# Designing a minibinder for acetaldehyde dehydrogenase

The surface this binder covers, on an acetaldehyde dehydrogenase from Burkholderiales, is made largely of loops. Aromatic and methionine side chains lie among acidic groups and glycines, whose backbone atoms are available for hydrogen bonding.

Target sequence: MTSTREAVVATPHALRVIGELQQRHGALMFYQSHGCCDGSTPMCFVQGEMGLNASDVLLGQIGGVPFYASEAQAEYLQATQLVIDVGQGSLGTFSLEDADGLHFKALSRLWPEPEALPEAQPPRG

The starting 85-residue minibinder: GAEVMRKLQPLVEELVRNGFTRSQGEQRVDIALRALGAARQKHPKASPEEIAERLRALLMPRLRDEAVKRFLEKFLQIYIDHPGQ

Here is the predicted structure of the unmutated complex.
């Protein structure tokens, strides 16, 4: 039951869409900017067509595709797992799936059964 | 940075008038700037017009929203007119 903790995972629907995009476009990348609300939609690009800042971090991979985020977003997500799903409708982003009338979306949840981590310790004092 | 954002601010305002939040408009500017940077890095000897043409060909087919299409056209024209920024 114990597995490597994954900061980001994808639903089965998202994995199918990722696979279709990989077949059409080749190597891909994901990026999610800072914030968890209306301005932080995850986006999918062809690998290398979107520049990364030195402060951006690799959160993990979904469907074999690297998923990057700003440092601030990565720090915000430390206590939760990011789940990437697909919704209907274009959001007017430059993401590859927008052309198909779809959009990726991010949901947060508690980590499913990580390896037995020690309970968080209270501050000394 | 501040002067660049001033030149791009009217584009954000137009997106807001077309139903986007300010945060969503700023996100489109951020992504467009990152795509521009990647293209310039890949083609360091290309002219601003060549870079703009590459970005248009890359990004325009993905868009279904007419306001975002207009945003991209105007963004690229600003770059062509002010390539040092």
């Amino acid at each position: 039951m114990t597995s490597t903790r994954e900061a980001v995972v994808a639903t089965p629907h998202a994995l199918r869409v990722i696979g279709e995009l990989q077949q059409r476009h080749g190597a891909l990348m994901f990026y999610q900017s800072h914030g968890c609300c209306d301005g932080s939609t995850p986006m999918c690009f062809v690998q290398g067509e979107m520049g990364l800042n030195a402060s951006d971090v690799l959160l993990g991979q979904i469907g074999g595709v690297p998923f990057y985020a700003s440092e601030a977003q990565a720090e915000y997500l430390q206590a939760t797992q990011l789940v990437i799903d697909v919704g209907q409708g274009s959001l007017g982003t430059f993401s590859l799936e927008d052309a198909d009338g779809l959009h990726f979306k991010a949901l947060s949840r508690l980590w499913p059964e990580p390896e037995a981590l020690p309970e968080a310790q209270p501050p000394r004092g | 940075g501040a002067e660049v954002m001033r030149k791009l601010q009217p584009l954000v305002e137009e997106l807001v008038r077309n139903g986007f939040t300010r945060s969503q408009g700023e996100q489109r500017v951020d992504i467009a700037l990152r795509a521009l940077g990647a293209a310039r890095q890949k083609h360091p000897k290309a002219s601003p017009e060549e870079i703009a043409e590459r970005l248009r060909a890359l990004l325009m087919p993905r868009l279904r929203d007419e306001a975002v299409k207009r945003f991209l056209e105007k963004f690229l024209q600003i770059y062509i007119d002010h390539p040092g920024q």

All structures and binding outcomes here are computer predictions, not measurements. Each design makes substitutions in the current lead, the best binder so far, and is compared with it.

1. Do tryptophans in place of Gln27 and Ala38, with proline in place of Asp65, help or hinder binding? Prediction: a large hindrance. In the lead's second helix, Gln27 hydrogen-bonds to the target backbone at Gly39 and Thr41, while Ala38 rests against target Glu49 and Met50. Asp65, in a loop, grazes the target. The variant cannot be placed reliably, so no single substitution can be blamed.

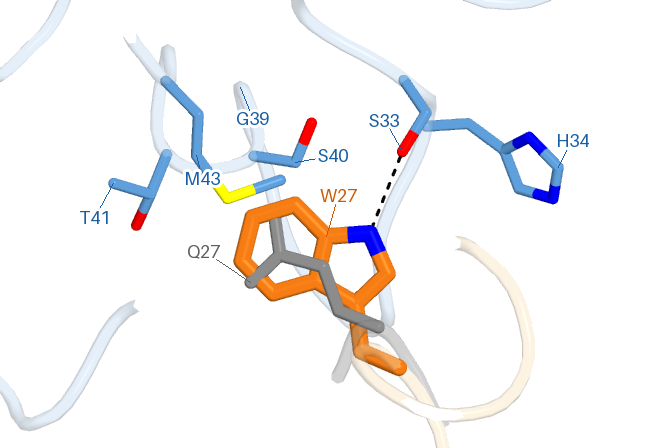
Tryptophan in place of Gln27 near target Gly39, Thr41 and Met43, with the old side chain gray, the new one orange and target residues blue. Throughout, dashed lines are the polar contacts of just the one model drawn; the text goes by what most predictions agree on, which may be fewer bonds.

2. Where does valine in place of Arg28 stand against the current lead? Prediction: behind it. This second-helix arginine hydrogen-bonds to the backbone of target Leu91 and Gly92. Valine still touches target Phe94, but its side chain cannot donate hydrogen bonds, which probably explains the loss.

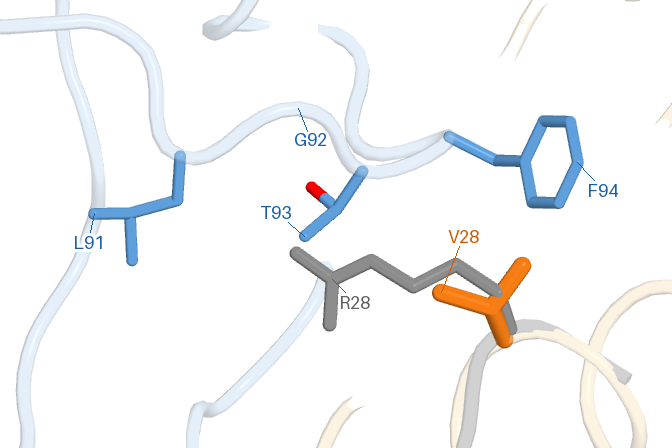
Valine in place of Arg28, beside target Leu91, Gly92 and Phe94.

3. Is it an upgrade to put glycine in place of Arg34, serine in place of Leu59 and phenylalanine in place of Leu63? Prediction: no, a steep downgrade. In the lead, Arg34 forms a salt bridge with target Asp56, and both leucines touch target Phe94. No dependable complex emerges to show which change matters most.

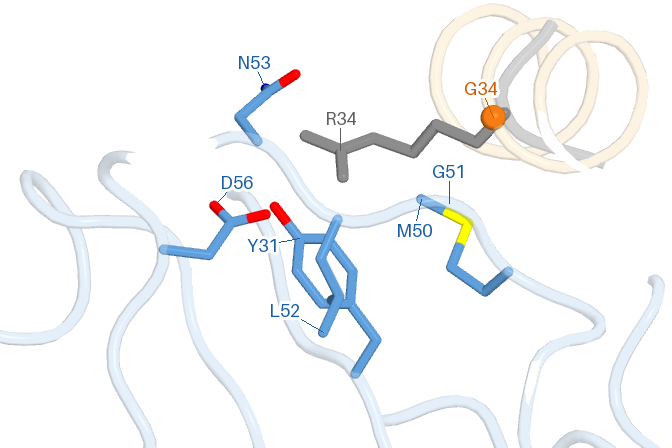
Glycine in place of Arg34, near target Tyr31, Gly51 and Asp56.

4. What is the verdict on methionine in place of Leu59: help, hindrance or neither? Prediction: neither, really. Both side chains reach target Phe94 from the third helix, suggesting that either hydrophobic shape serves. Leucine stays.

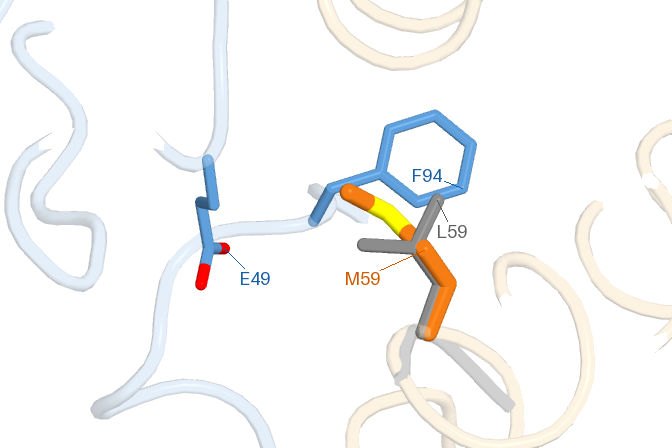
Methionine in place of Leu59, with target Glu49 and Phe94.

5. How does tyrosine in place of Arg34 compare with the current lead? Prediction: far behind. From the second helix, arginine lies along target Tyr31, Met50 and Gly51, hydrogen-bonds to Tyr31 and the Gly51 backbone, and pairs with Asp56. Tyrosine merely leans on target Tyr31, so a rigid, neutral ring seems unable to sustain that network.

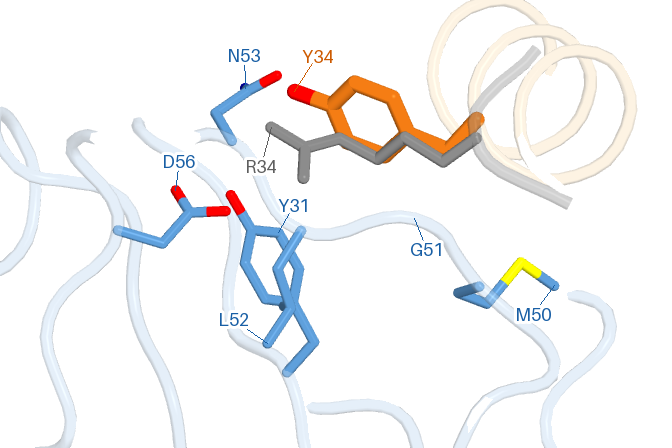
Tyrosine in place of Arg34, near target Tyr31, Met50 and Asp56.

6. Is leucine in place of Ile31 an upgrade? Prediction: no, a sideways move. Leucine preserves this second-helix position's contacts with target Met43, Phe45 and Phe94 and adds Thr93. Gains and losses elsewhere may cancel out, and isoleucine stays.

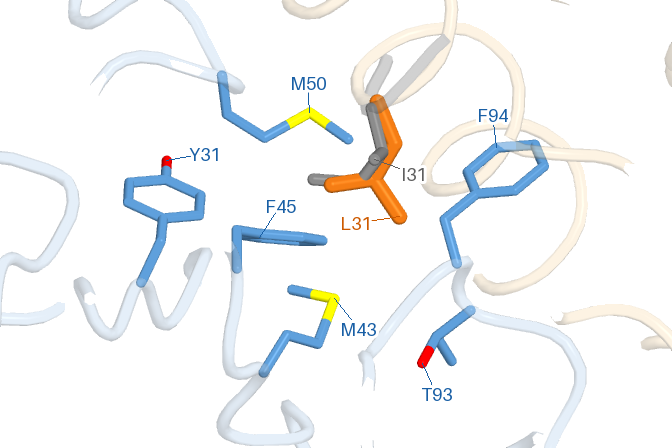
Leucine in place of Ile31, among target Met43, Phe45 and Phe94.

7. Does glutamine in place of Arg34 help or hinder? Prediction: it hinders greatly. Only a hydrogen bond to the target's Gly51 backbone survives. Glutamine is shorter and uncharged, so polarity alone appears insufficient here.

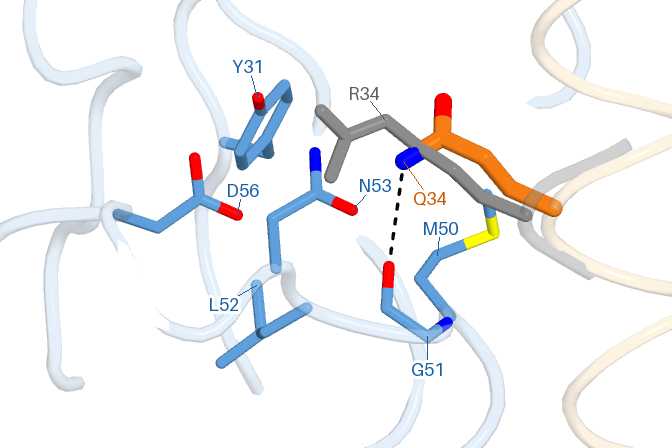
Glutamine in place of Arg34, near target Tyr31, Gly51 and Asp56.

8. Where does tyrosine in place of Phe71 stand? Prediction: behind the current lead. Either ring meets target Phe94 from the fourth helix, although binder Arg28 loses its contact with that residue. The added hydroxyl may be costly to bury, but the contacts offer no clear explanation.

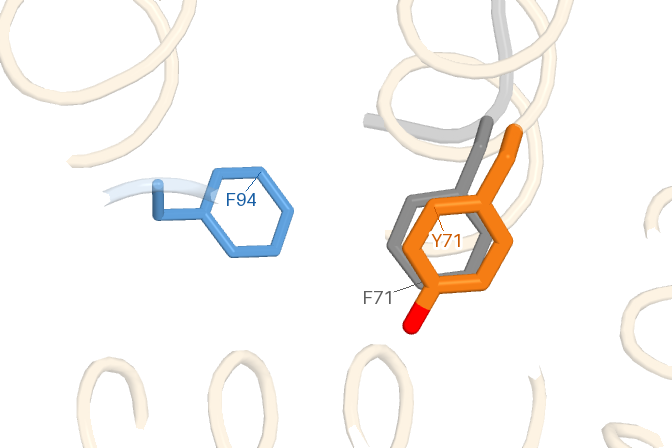
Tyrosine in place of Phe71, beside target Phe94.

9. Are prolines in place of Ala35 and Ala38, with glutamate in place of Arg64, an upgrade? Prediction: no, a large downgrade. The alanines face target Glu49 and Met50, while Arg64 touches target Ala99 and Gly101. The variant's position on the target is uncertain. Prolines may disrupt the second helix, though their effect is not isolated.

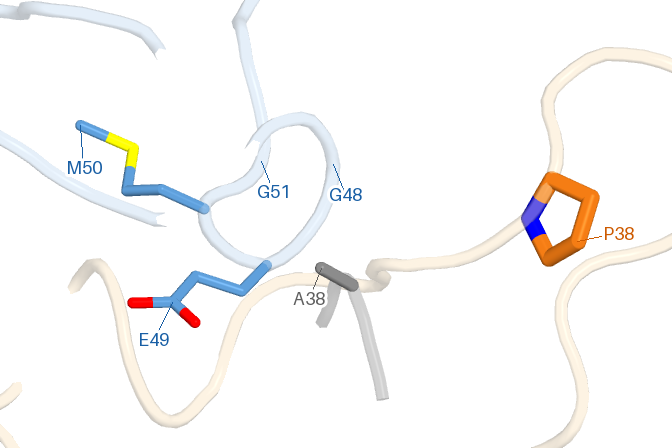
Proline in place of Ala38, overlaid on the earlier design's pose near target Glu49 and Met50.

10. Do asparagines in place of Leu63 and Arg64, with threonine in place of Asp65, help or hinder? Prediction: a hindrance. In this binder loop, Asn64 gains hydrogen bonds to target Ser90 and the Asp98 backbone, and position 65 remains peripheral. However, Asn63 only brushes target Phe94, and binder Arg62 loses its hydrogen bond to that residue's backbone. A looser hold there may outweigh the new bonds.

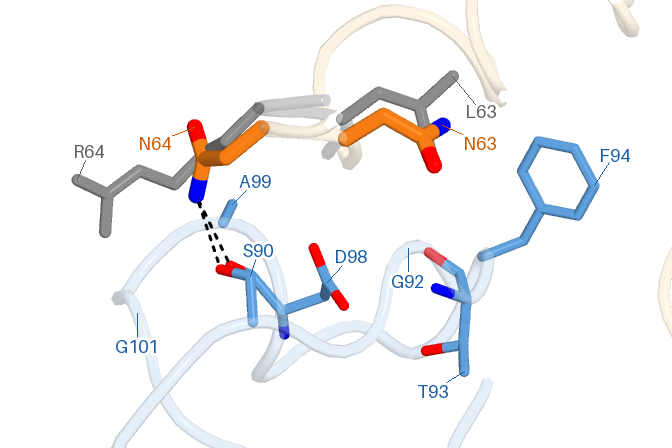
Asparagines in place of Leu63 and Arg64, near target Ser90, Phe94 and Asp98.

11. Where does leucine in place of Arg34 land? Prediction: behind the current lead. Leucine retains contact with target Tyr31, Met50 and Gly51, along with the bond between backbones, but loses the side-chain hydrogen bonds and salt bridge. The retained packing may explain why it costs less than tyrosine or glutamine.

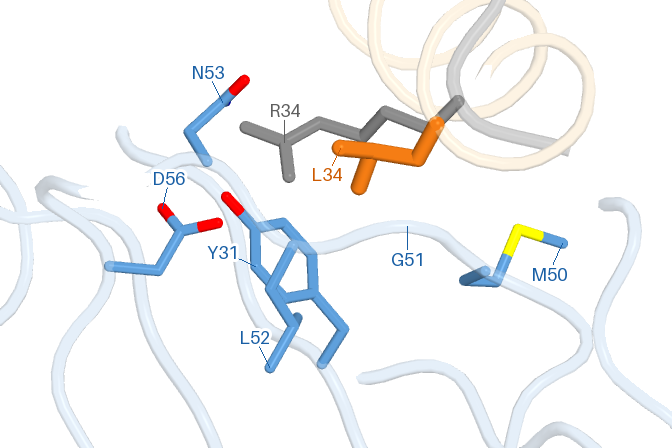
Leucine in place of Arg34, near target Tyr31, Met50 and Gly51.

12. Is phenylalanine in place of Ala35 an upgrade? Prediction: yes. Alanine scarcely reaches the target from the second helix, whereas the ring settles against target Phe45, Glu49 and Met50. Covering this largely hydrophobic patch apparently outweighs the packing lost by binder Arg28 and Leu58. This design becomes the current lead.

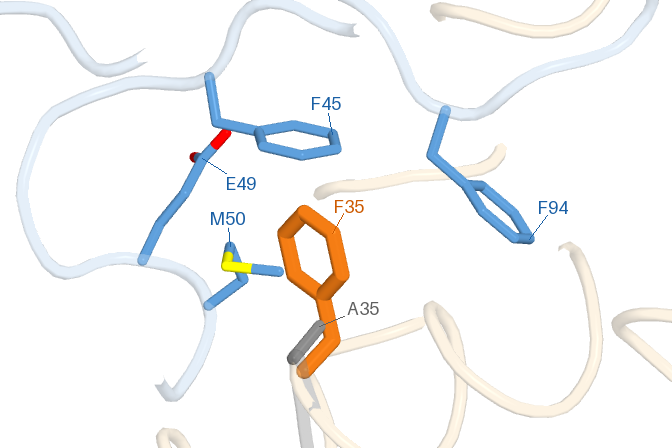
Phenylalanine in place of Ala35, with target Phe45, Glu49 and Met50.

13. What is the verdict on alanines in place of Arg34 and Lys42, with arginine in place of Ala38? Prediction: a hindrance. Arg38 takes over Lys42's hydrogen bonding to the target's Gly48 backbone, but Ala42 makes no lasting contact and Ala34 touches only target Met50. Losing Arg34 is a plausible cause, given the earlier single substitutions, though the other changes may contribute.

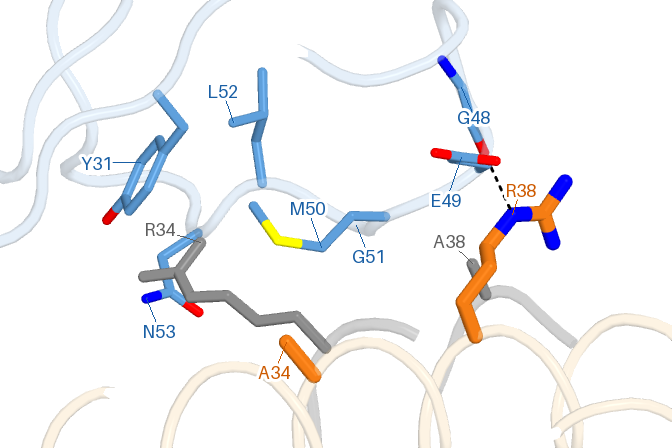
Alanine in place of Arg34 and arginine in place of Ala38, near target Tyr31, Gly48 and Met50.

14. Where does a design stand with glutamate in place of Gln27, serine in place of Ala38 and lysine in place of Leu58? Prediction: ahead of the current lead. Glu27 keeps a hydrogen bond to target Ser33 and exchanges the Gly39 backbone for Ser40, while binder Gln24 picks up Gly39. Ser38 trades contact with target Met50 for a hydrogen bond to the Gly48 backbone. From the third helix, Lys58 forms a salt bridge with target Glu49, which leucine hardly reached. Any of these polar matches could contribute, and all three substitutions carry forward.

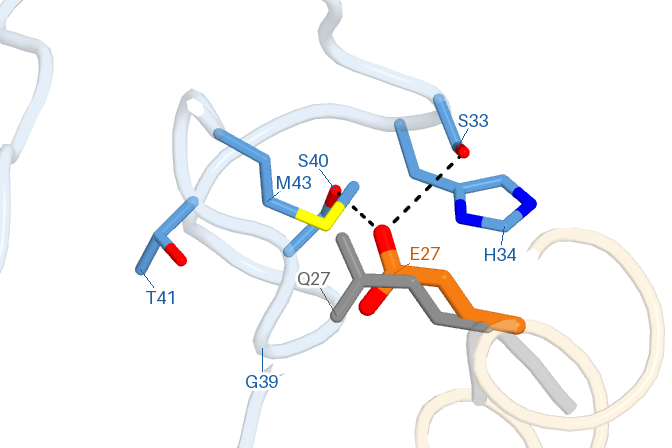
Glutamate in place of Gln27, near target Ser33, Ser40 and Met43.

15. Is alanine in place of Leu63 an upgrade? Prediction: no, a downgrade. Alanine still touches target Phe94 but presumably covers less of the ring. Elsewhere, binder Gln24 lets go of target Gly39, and binder Glu27 loses packing against target Ser40.

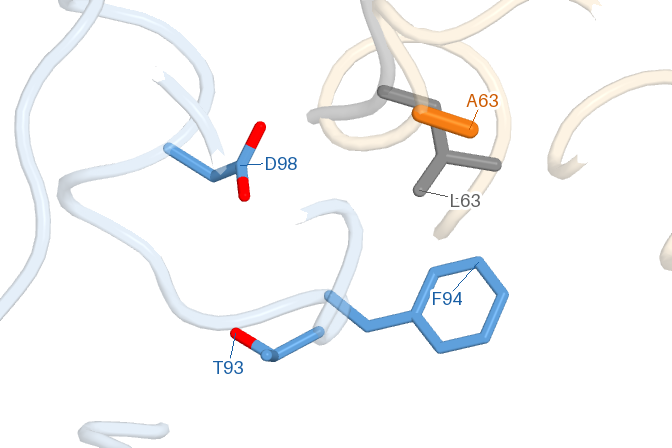
Alanine in place of Leu63, beside target Thr93, Phe94 and Asp98.

16. Do arginine in place of Glu27, histidine in place of Arg28 and methionine in place of Ile31 help or hinder? Prediction: they hinder. Arg27 bonds to target Ser33 and Gly39 but loses Ser40. His28 holds the target backbone at Gly92 but not Leu91, and Met31 swaps target Phe94 for Phe45. Lost hydrogen bonds may matter, but the effects cannot be separated.

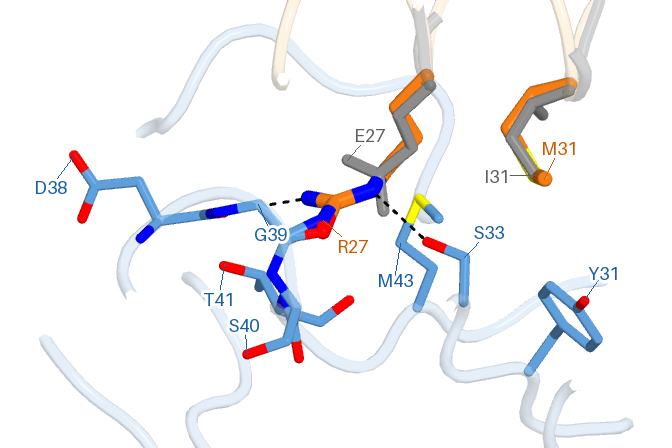
Arginine in place of Glu27 and methionine in place of Ile31, near target Tyr31, Ser33, Ser40 and Met43.

Design 14 is the best overall, with predicted binding far better than the start and a confidently modelled interface. It carries Glu27, Phe35, Ser38 and Lys58.

Final sequence: GAEVMRKLQPLVEELVRNGFTRSQGEERVDIALRFLGSARQKHPKASPEEIAERLRAKLMPRLRDEAVKRFLEKFLQIYIDHPGQ

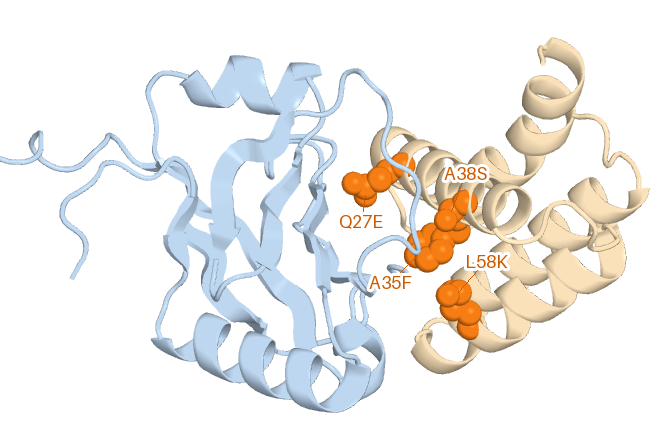
The final complex, with the target pale blue, the binder pale orange and side chains that differ from the start as orange spheres.

So what does this target want? The predictions favor arginine at binder position 34, combining packing, hydrogen bonds and a charge opposite target Asp56. They also favor arginine at 28 for the target's loop backbone, and phenylalanine at 35 against target Phe45 and Met50. Glutamate at 27, serine at 38 and lysine at 58 are favored as a polar set.

Around target Phe94, the modelled preference is for substantial hydrophobic side chains on the binder: isoleucine or leucine at 31, leucine or methionine at 59, leucine at 63 and phenylalanine at 71. The predictions argue against replacing Arg34, shortening Arg28 or Leu63, and adding a hydroxyl at 71. Prolines or tryptophans in the second helix also look risky, though they appear only alongside other substitutions.